The anti-sigma-E factor ChrR from Gammaproteobacteria posed a problem of mixed chemistry. Its site combined nonpolar helical surfaces with charged side chains and loops whose backbone groups lay open to water. A binder covering such a surface has to bury the greasy parts while replacing the hydrogen bonds that water supplied.

Target sequence: MIRHHPDENLLLEYASGSLARGPSLVVAAHVQMCADCRSQLSTLNNLGGSLLNGSPAQPLQANAFERLMERIGQIPEKILHKSEDTPTPVPVGGEPAMDHLPKVLNKLLASNPNRRWKTLTRNLQMCRLKSGQRDYEVAFHCLRSGSGLPKHDHRGQEFALVLHGSFSDHNGIYGRGDFVLREPGQVHRPIATQDMDCLCFSAVAAPVSLTGIRGLFLNPLIPFRPG

Starting minibinder, 90 residues in four helices: MDEETKKEIQKMIQKLEKKFGIKFSPQERQILEQYLNIGLTILQKKSENAFFYSSPQLKKLEDEMFEVNPDHVDLLYALKKIFYDVLINQ

Predicted starting complex, target first:
């Protein structure tokens, strides 16, 4: 039974399209696993459609195209900066089990053919992925059964979804399909349960305003890399 | 989509191509045309609820762009922010 869900405000941000792509991938994956959140999202989408259908469309303001053209001219040139990562051979096999994933994550993996798993500690592996947006770093993490991470603090928001196994911390037990949101300053020490490895998918915010201070002291186990 | 709107959308795409010094592939152009058309429809409704109605369609196009050219997904998000900003300042 899934016991931890995106709250109503987060589902609203997801439904309205205001949520960044990294967190949206985590929410979408949860919704594909959680019937309750799927139903709640459907209700939000139907409500929006009903309210829109009750409002007559108005002619575009005479200056609407001019205003859009002006704003388009202001888009930062760096928005189309190509990734400079050189493809490297990705070893296949010896990696954490990746079966029974939500469809959105299988598509993400298919679009990241050069992905590689890194061993961060003897008990923790990570696979960073490109999401198409640089505001959040997305990755799979696998924590070996019975293992824990040191207490750590995230410099930015962390959105996480348990895909396989479970972990516990001071706030509870999180199993398959459980969603977790961590705010900056929240300290935690996750411990995978003894029965199996814990596989998670996460999106972690970039601390853009802290350039050069990237939390070398606050998050040494999860280095930030823009996508 | 009427012919006047199609012409304005092509001008927007041409401005993007000139600004970034690129040419969008036919697949990217089709995605951009649909994305910009939805944005204009949102502006015609003059309601923040228009984003709720249009959000599934925008997300589908964002996913299509990710499959076609991941490096251009940020452009779609920048356009979406522009639509939102223009909407709320009316």

Nothing here was measured; every structure and every effect on binding was predicted. Each variant was compared with the parent sequence, meaning the best binder up to that point.

## Variant 1: Lys59Pro

Introducing Lys59Pro into the binder was predicted to weaken binding. In helix 3, Lys59 had rested against target Tyr14 and hydrogen-bonded to its backbone, whereas proline made no lasting contact. Proline cannot donate a hydrogen bond and tends to distort helices, and either could explain the loss. The parent sequence was kept.

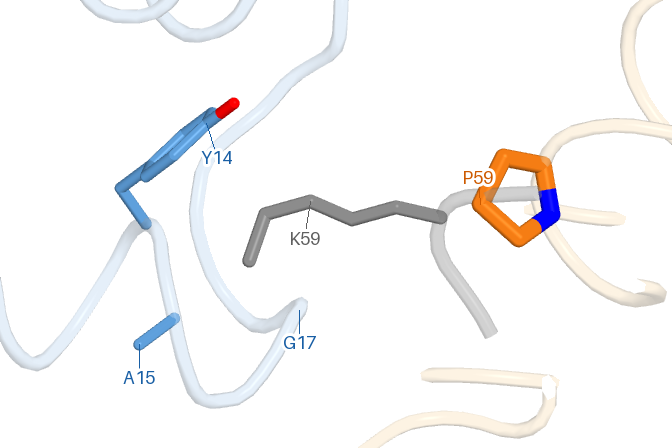
Lys59Pro beside target Tyr14, with the old side chain gray, the new one orange and target residues blue. The close-ups each come from a single predicted structure, whose polar contacts are dashed; the text follows the consensus of the predictions, so the two can differ.

## Variant 2: Phe52His and Asp63Asn

With Phe52His and Asp63Asn, predicted binding went down sharply, and the pair was dropped. In helix 3, Phe52 had covered target Leu12, Ala15 and Ser16, while Asp63 formed a salt bridge with target Arg21. The variant could not be placed reliably. A more polar ring and a lost charge were both plausible causes.

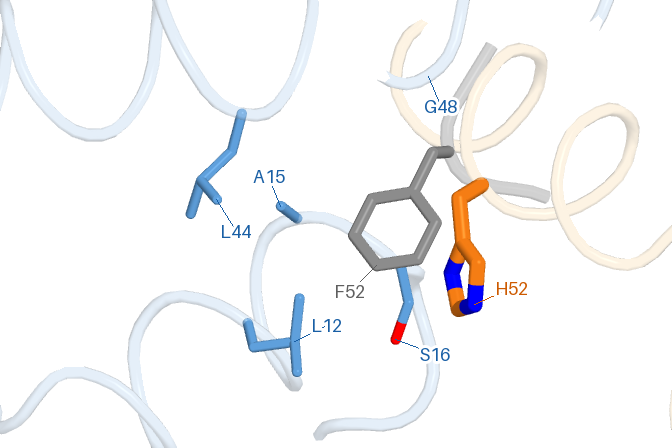
Phe52His overlaid on the parent's pose, near target Leu12, Ala15 and Ser16.

## Variant 3: Lys19His and Glu67Thr

Our calculations indicated that Lys19His with Glu67Thr strongly disfavored complex formation. Lys19 in helix 1 had hydrogen-bonded to the backbone of target Gly73 and Ile75, and Glu67 in helix 3 had paired with target Lys107. The shorter replacements may have lacked the reach or charge, but no trustworthy complex emerged to show this. Neither was retained.

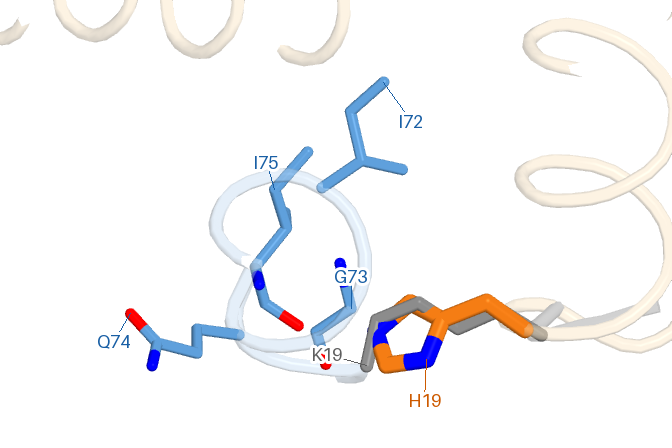
Lys19His overlaid on the parent's pose, near target Gly73 and Ile75.

## Variant 4: Lys59Trp and Leu79Trp

Taken together, Lys59Trp and Leu79Trp gave a variant expected to bind far less tightly than the parent sequence, which stood. Lys59 had bonded to the backbone of target Tyr14, and Leu79 in helix 4 had touched target Ile72. The bulky indoles perhaps did not fit, although the modelled arrangement was too uncertain to tell.

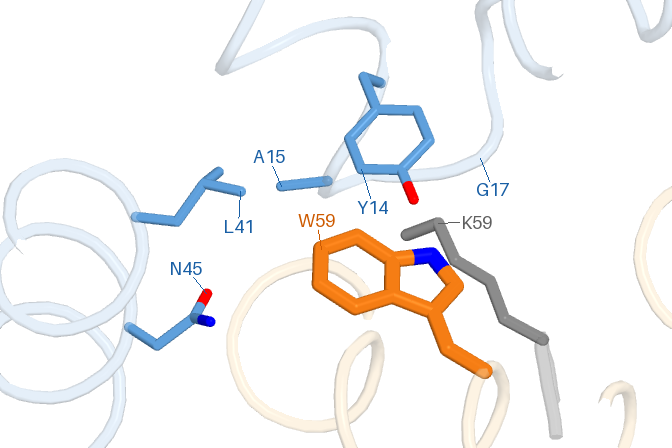
Lys59Trp near target Tyr14, Ala15 and Asn45.

## Variant 5: Val73Asp

Introducing Val73Asp was predicted to weaken binding greatly, so valine stayed. Val73 in helix 4 had lain against target Gly132, and the variant had no convincing binding mode. The likely penalty was stripping water from a carboxylate in a spot suited to a small nonpolar group.

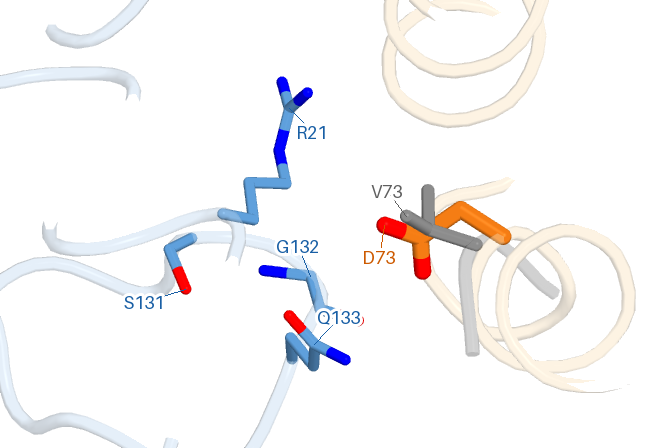
Val73Asp overlaid on the parent's pose, near target Gly132 and Gln133.

## Variant 6: Leu40Arg and Phe66Trp

When Leu40Arg and Phe66Trp were made, computed binding fell steeply, and both were discarded. Leu40 in helix 2 had met target Phe65, while binder Phe66 in helix 3 nestled among target Arg21, Leu108, Ser111 and the Lys130 to Gly132 loop. Without a dependable structure, misplaced charge and an oversized ring both remained suspects.

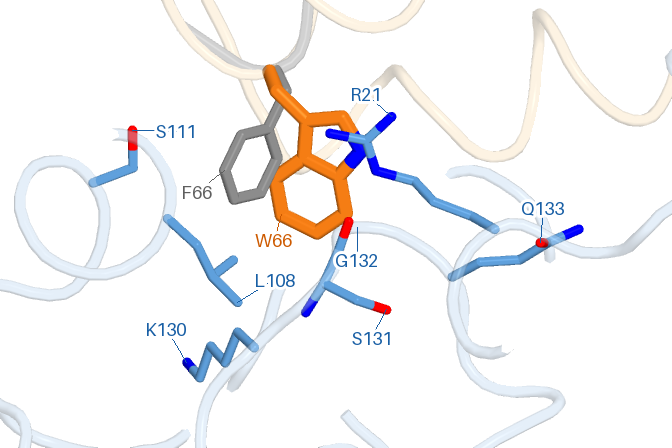
Phe66Trp overlaid on the parent's pose, among target Arg21, Leu108 and Lys130.

## Variant 7: Met12Ile, Ser55Gly and Phe66Tyr

Our calculations indicated that Met12Ile, Ser55Gly and Phe66Tyr together favored complex formation. Tyr66 lost contact with target Leu108 but hydrogen-bonded to target Asn112 and the Lys130 backbone. Ile12 in helix 1 kept target Phe65 and Ile72 while releasing Leu68 and Met69. Gly55 in helix 3 gave up serine's bonds to the backbone of target Ala15 and Gly17. No single mutation could take the credit, and all three entered the parent sequence.

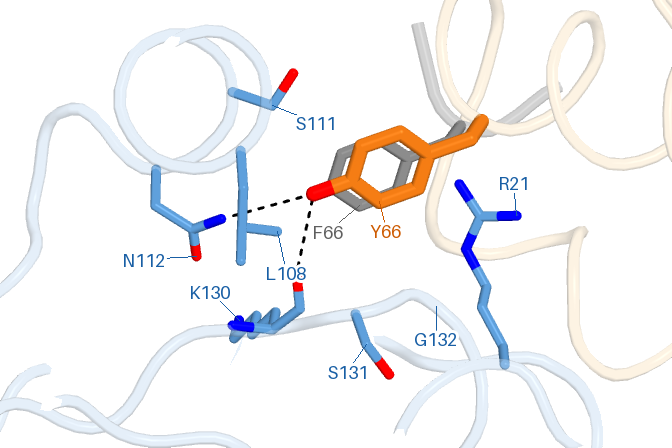
Phe66Tyr among target Arg21, Asn112 and Lys130.

## Variant 8: Pro56Glu and Lys80Tyr

The variant carrying Pro56Glu and Lys80Tyr was expected to bind much less tightly and was set aside. Pro56 in helix 3 had only grazed target Ala15, but Lys80 in helix 4 had hydrogen-bonded to the backbone of target Gly17. Losing that amine may have mattered, though the new complex was too uncertain to interpret.

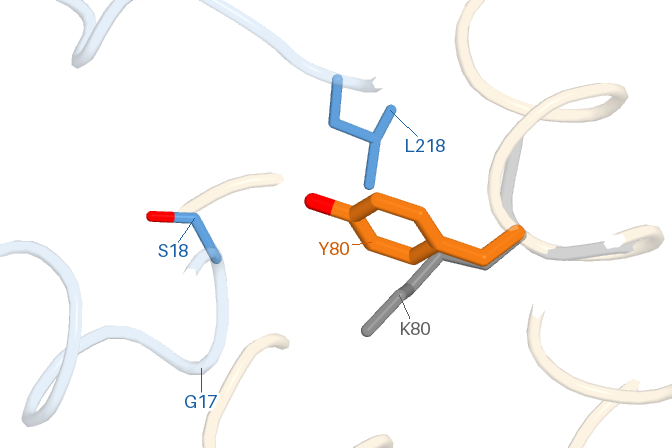
Lys80Tyr overlaid on the parent's pose, near target Gly17 and Ser18.

## Variant 9: Asp63Tyr

Putting Asp63Tyr into the binder weakened predicted binding severely, so aspartate remained. The salt bridge to target Arg21 vanished, and tyrosine found no stable partner. Like variant 2, but now without a second mutation, this suggested that the position needed its negative charge.

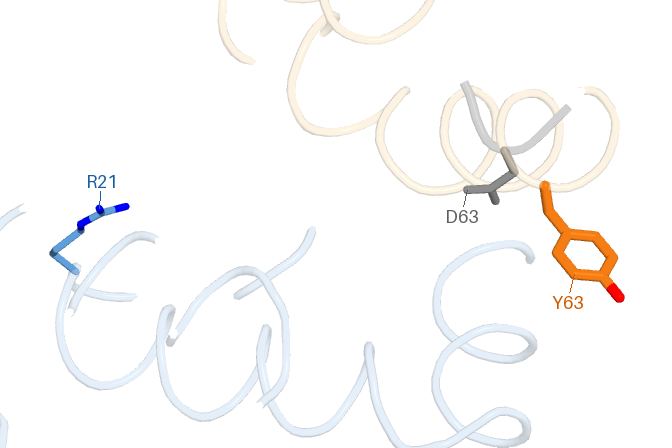
Asp63Tyr beside target Arg21.

## Variant 10: Leu43Trp, Tyr53His and Ala78Val

With Leu43Trp, Tyr53His and Ala78Val, modelled binding went down. Trp43 in helix 2 kept target Leu60 and added Ala64, and Val78 in helix 4 met target Ile75 and Ile79 as alanine had. In helix 3, His53 merely brushed target Gly48, where tyrosine had packed. That looser fit may have contributed, but the effects were inseparable, and none of the mutations was kept.

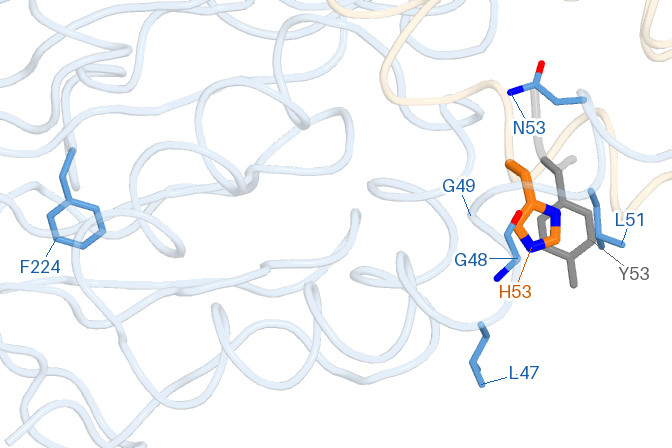
Tyr53His near target Gly48 and Gly49.

## Variant 11: Glu8Pro, Phe20Met and Tyr77Ile

Our calculations indicated that Glu8Pro, Phe20Met and Tyr77Ile disfavored complex formation, leaving the parent sequence unchanged. In helix 1, Pro8 still touched target Phe65, but Met20 held only target Leu80, losing Ile75, Glu77 and Ile79. Ile77 in helix 4 kept target Gln133 and lost Arg21. Removing broad aromatic faces probably cost packing, and proline may have strained its helix.

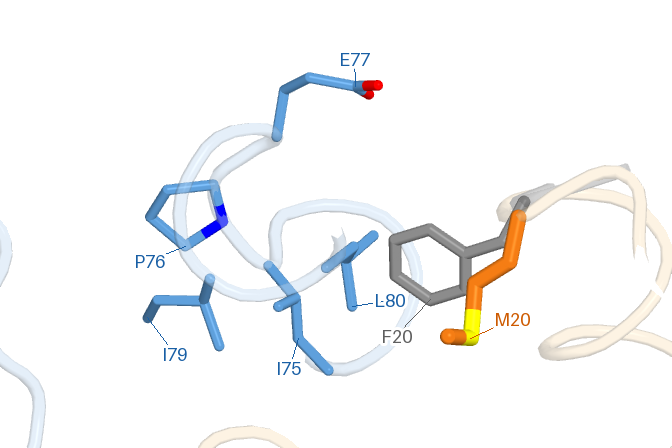
Phe20Met near target Ile75, Ile79 and Leu80.

## Variant 12: Asp74Glu and Lys80Tyr

Taken together, Asp74Glu and Lys80Tyr were predicted to loosen binding greatly and were rejected. In helix 4, Glu74 kept target Ile79 but lost aspartate's hydrogen bond to target His81 and its contact with Gln133. Tyr80 lost the bond to target Gly17, and the binder shifted. Both variants containing Lys80Tyr had fared badly, casting suspicion on it without isolating it.

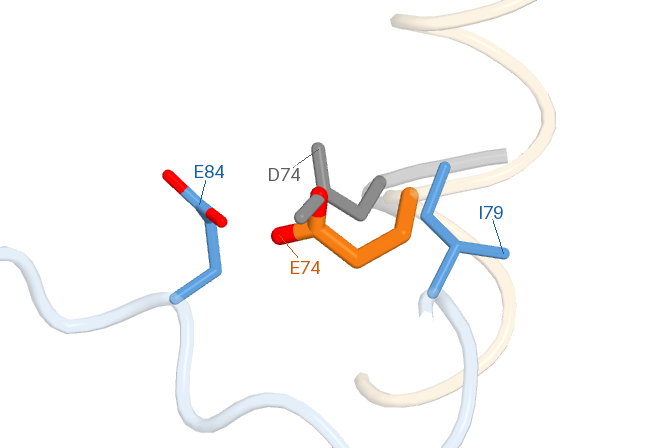
Asp74Glu near target Ile79 and Glu84, with the old binder laid onto the new pose.

## Variant 13: Glu8Leu and Asn49Phe

When Glu8Leu and Asn49Phe were introduced, predicted binding stayed about the same. Leu8 touched target Phe65 as glutamate had. In helix 3, Phe49 reached target Leu51, whereas the parent's asparagine had no persistent partner. Binder Asp71 meanwhile lost its backbone hydrogen bond with target His81, so gains and losses may have cancelled. The parent sequence was retained.

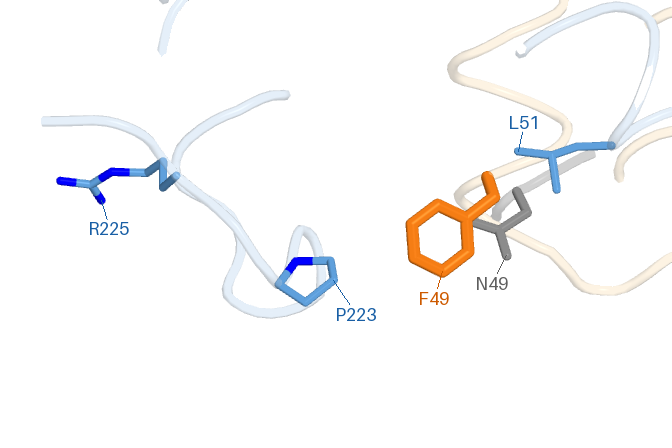
Asn49Phe near target Leu51, Pro223 and Arg225.

## Variant 14: Asn49Phe and Tyr66Phe

With Asn49Phe and Tyr66Phe, computed binding went up, and both were carried forward. Phe49 again met target Leu51, a natural nonpolar pairing. The restored Phe66 surrendered tyrosine's hydrogen bonds and regained target Leu108, suggesting that the hydroxyl had been dispensable. Neither mutation was tested alone, so their shares stayed unknown.

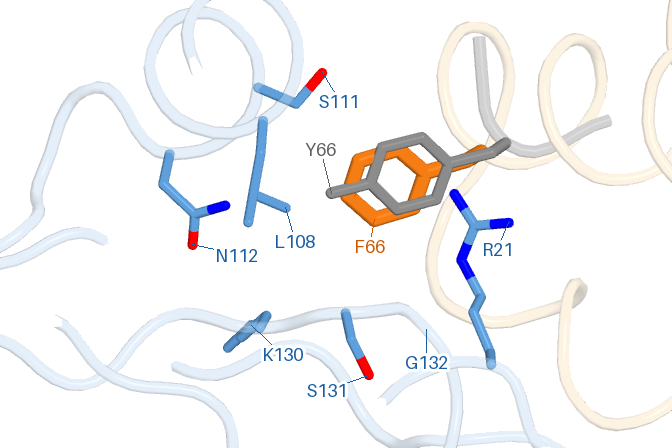
Tyr66Phe among target Leu108, Asn112 and Lys130.

## Variant 15: Gly55Asn and Asp74Tyr

Our calculations indicated that Gly55Asn with Asp74Tyr strongly disfavored the complex, and neither was adopted. Gly55 had skimmed target Ala15 to Gly17, while asparagine made no consistent contact. Tyr74 exchanged the hydrogen bond to target His81 for one to the Gln133 backbone and also reached target Arg134. Binder Asp71 lost its bond to target His81 too, but these exchanges did not clearly explain so large a drop.

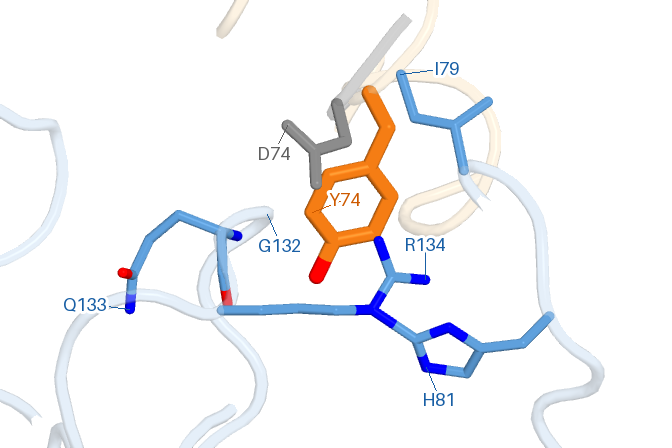
Asp74Tyr near target His81, Gln133 and Arg134.

## Variant 16: Tyr84Lys

Taken alone, Tyr84Lys was predicted to tighten binding, and it was kept. Tyr84 in helix 4 had lacked a regular partner, but lysine hydrogen-bonded to target Ser18 and the Ser16 backbone. Its flexible chain probably delivered a donor where the rigid ring could not. Elsewhere, binder Lys45 and Lys46 gained hydrogen bonds to target Ser55 and Gln58, respectively.

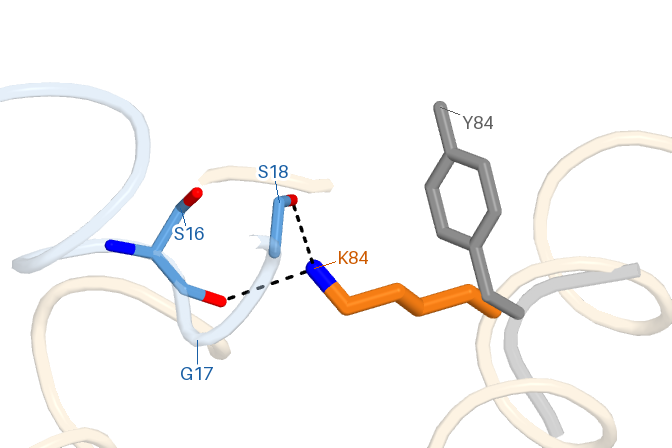
Tyr84Lys beside target Ser16, Gly17 and Ser18.

## What the target wanted

The best design was variant 16, which carried Met12Ile, Asn49Phe, Ser55Gly and Tyr84Lys and fared far better than the start in the predictions.

Final sequence: MDEETKKEIQKIIQKLEKKFGIKFSPQERQILEQYLNIGLTILQKKSEFAFFYSGPQLKKLEDEMFEVNPDHVDLLYALKKIFKDVLINQ

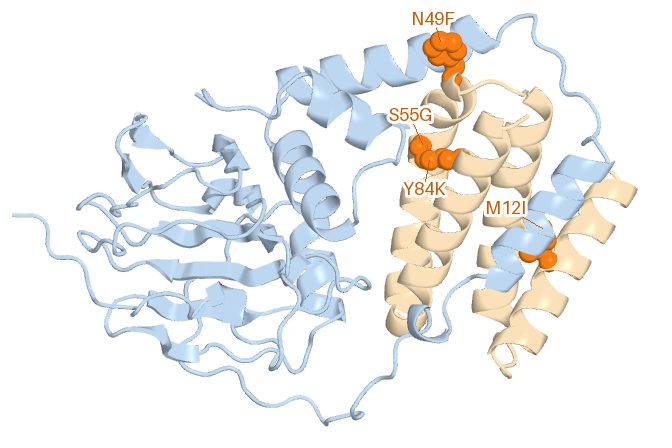
The final complex, with the target pale blue, the binder pale orange and side chains that differ from the start as orange spheres.

The predictions favored long hydrogen-bond donors at binder positions 59, 80 and 84, where lysines reached the target backbone from Tyr14 to Gly17. They also favored an acid at position 63 facing target Arg21 and a small nonpolar residue at 73 against target Gly132. Single mutations supported the choices at 59, 63, 73 and 84.

With less certainty, they favored aromatic rings at binder positions 20, 49, 52, 53, 66 and 77, and a short aspartate at 74 beside target His81. Aliphatic binder residues, including Ile12, Leu79 and Ile82, covered the target helix around Ile72. The changes to avoid were proline at 59, an acid at 73 and loss of the charge at 63, and probably also bulky rings in place of the backbone-binding lysines.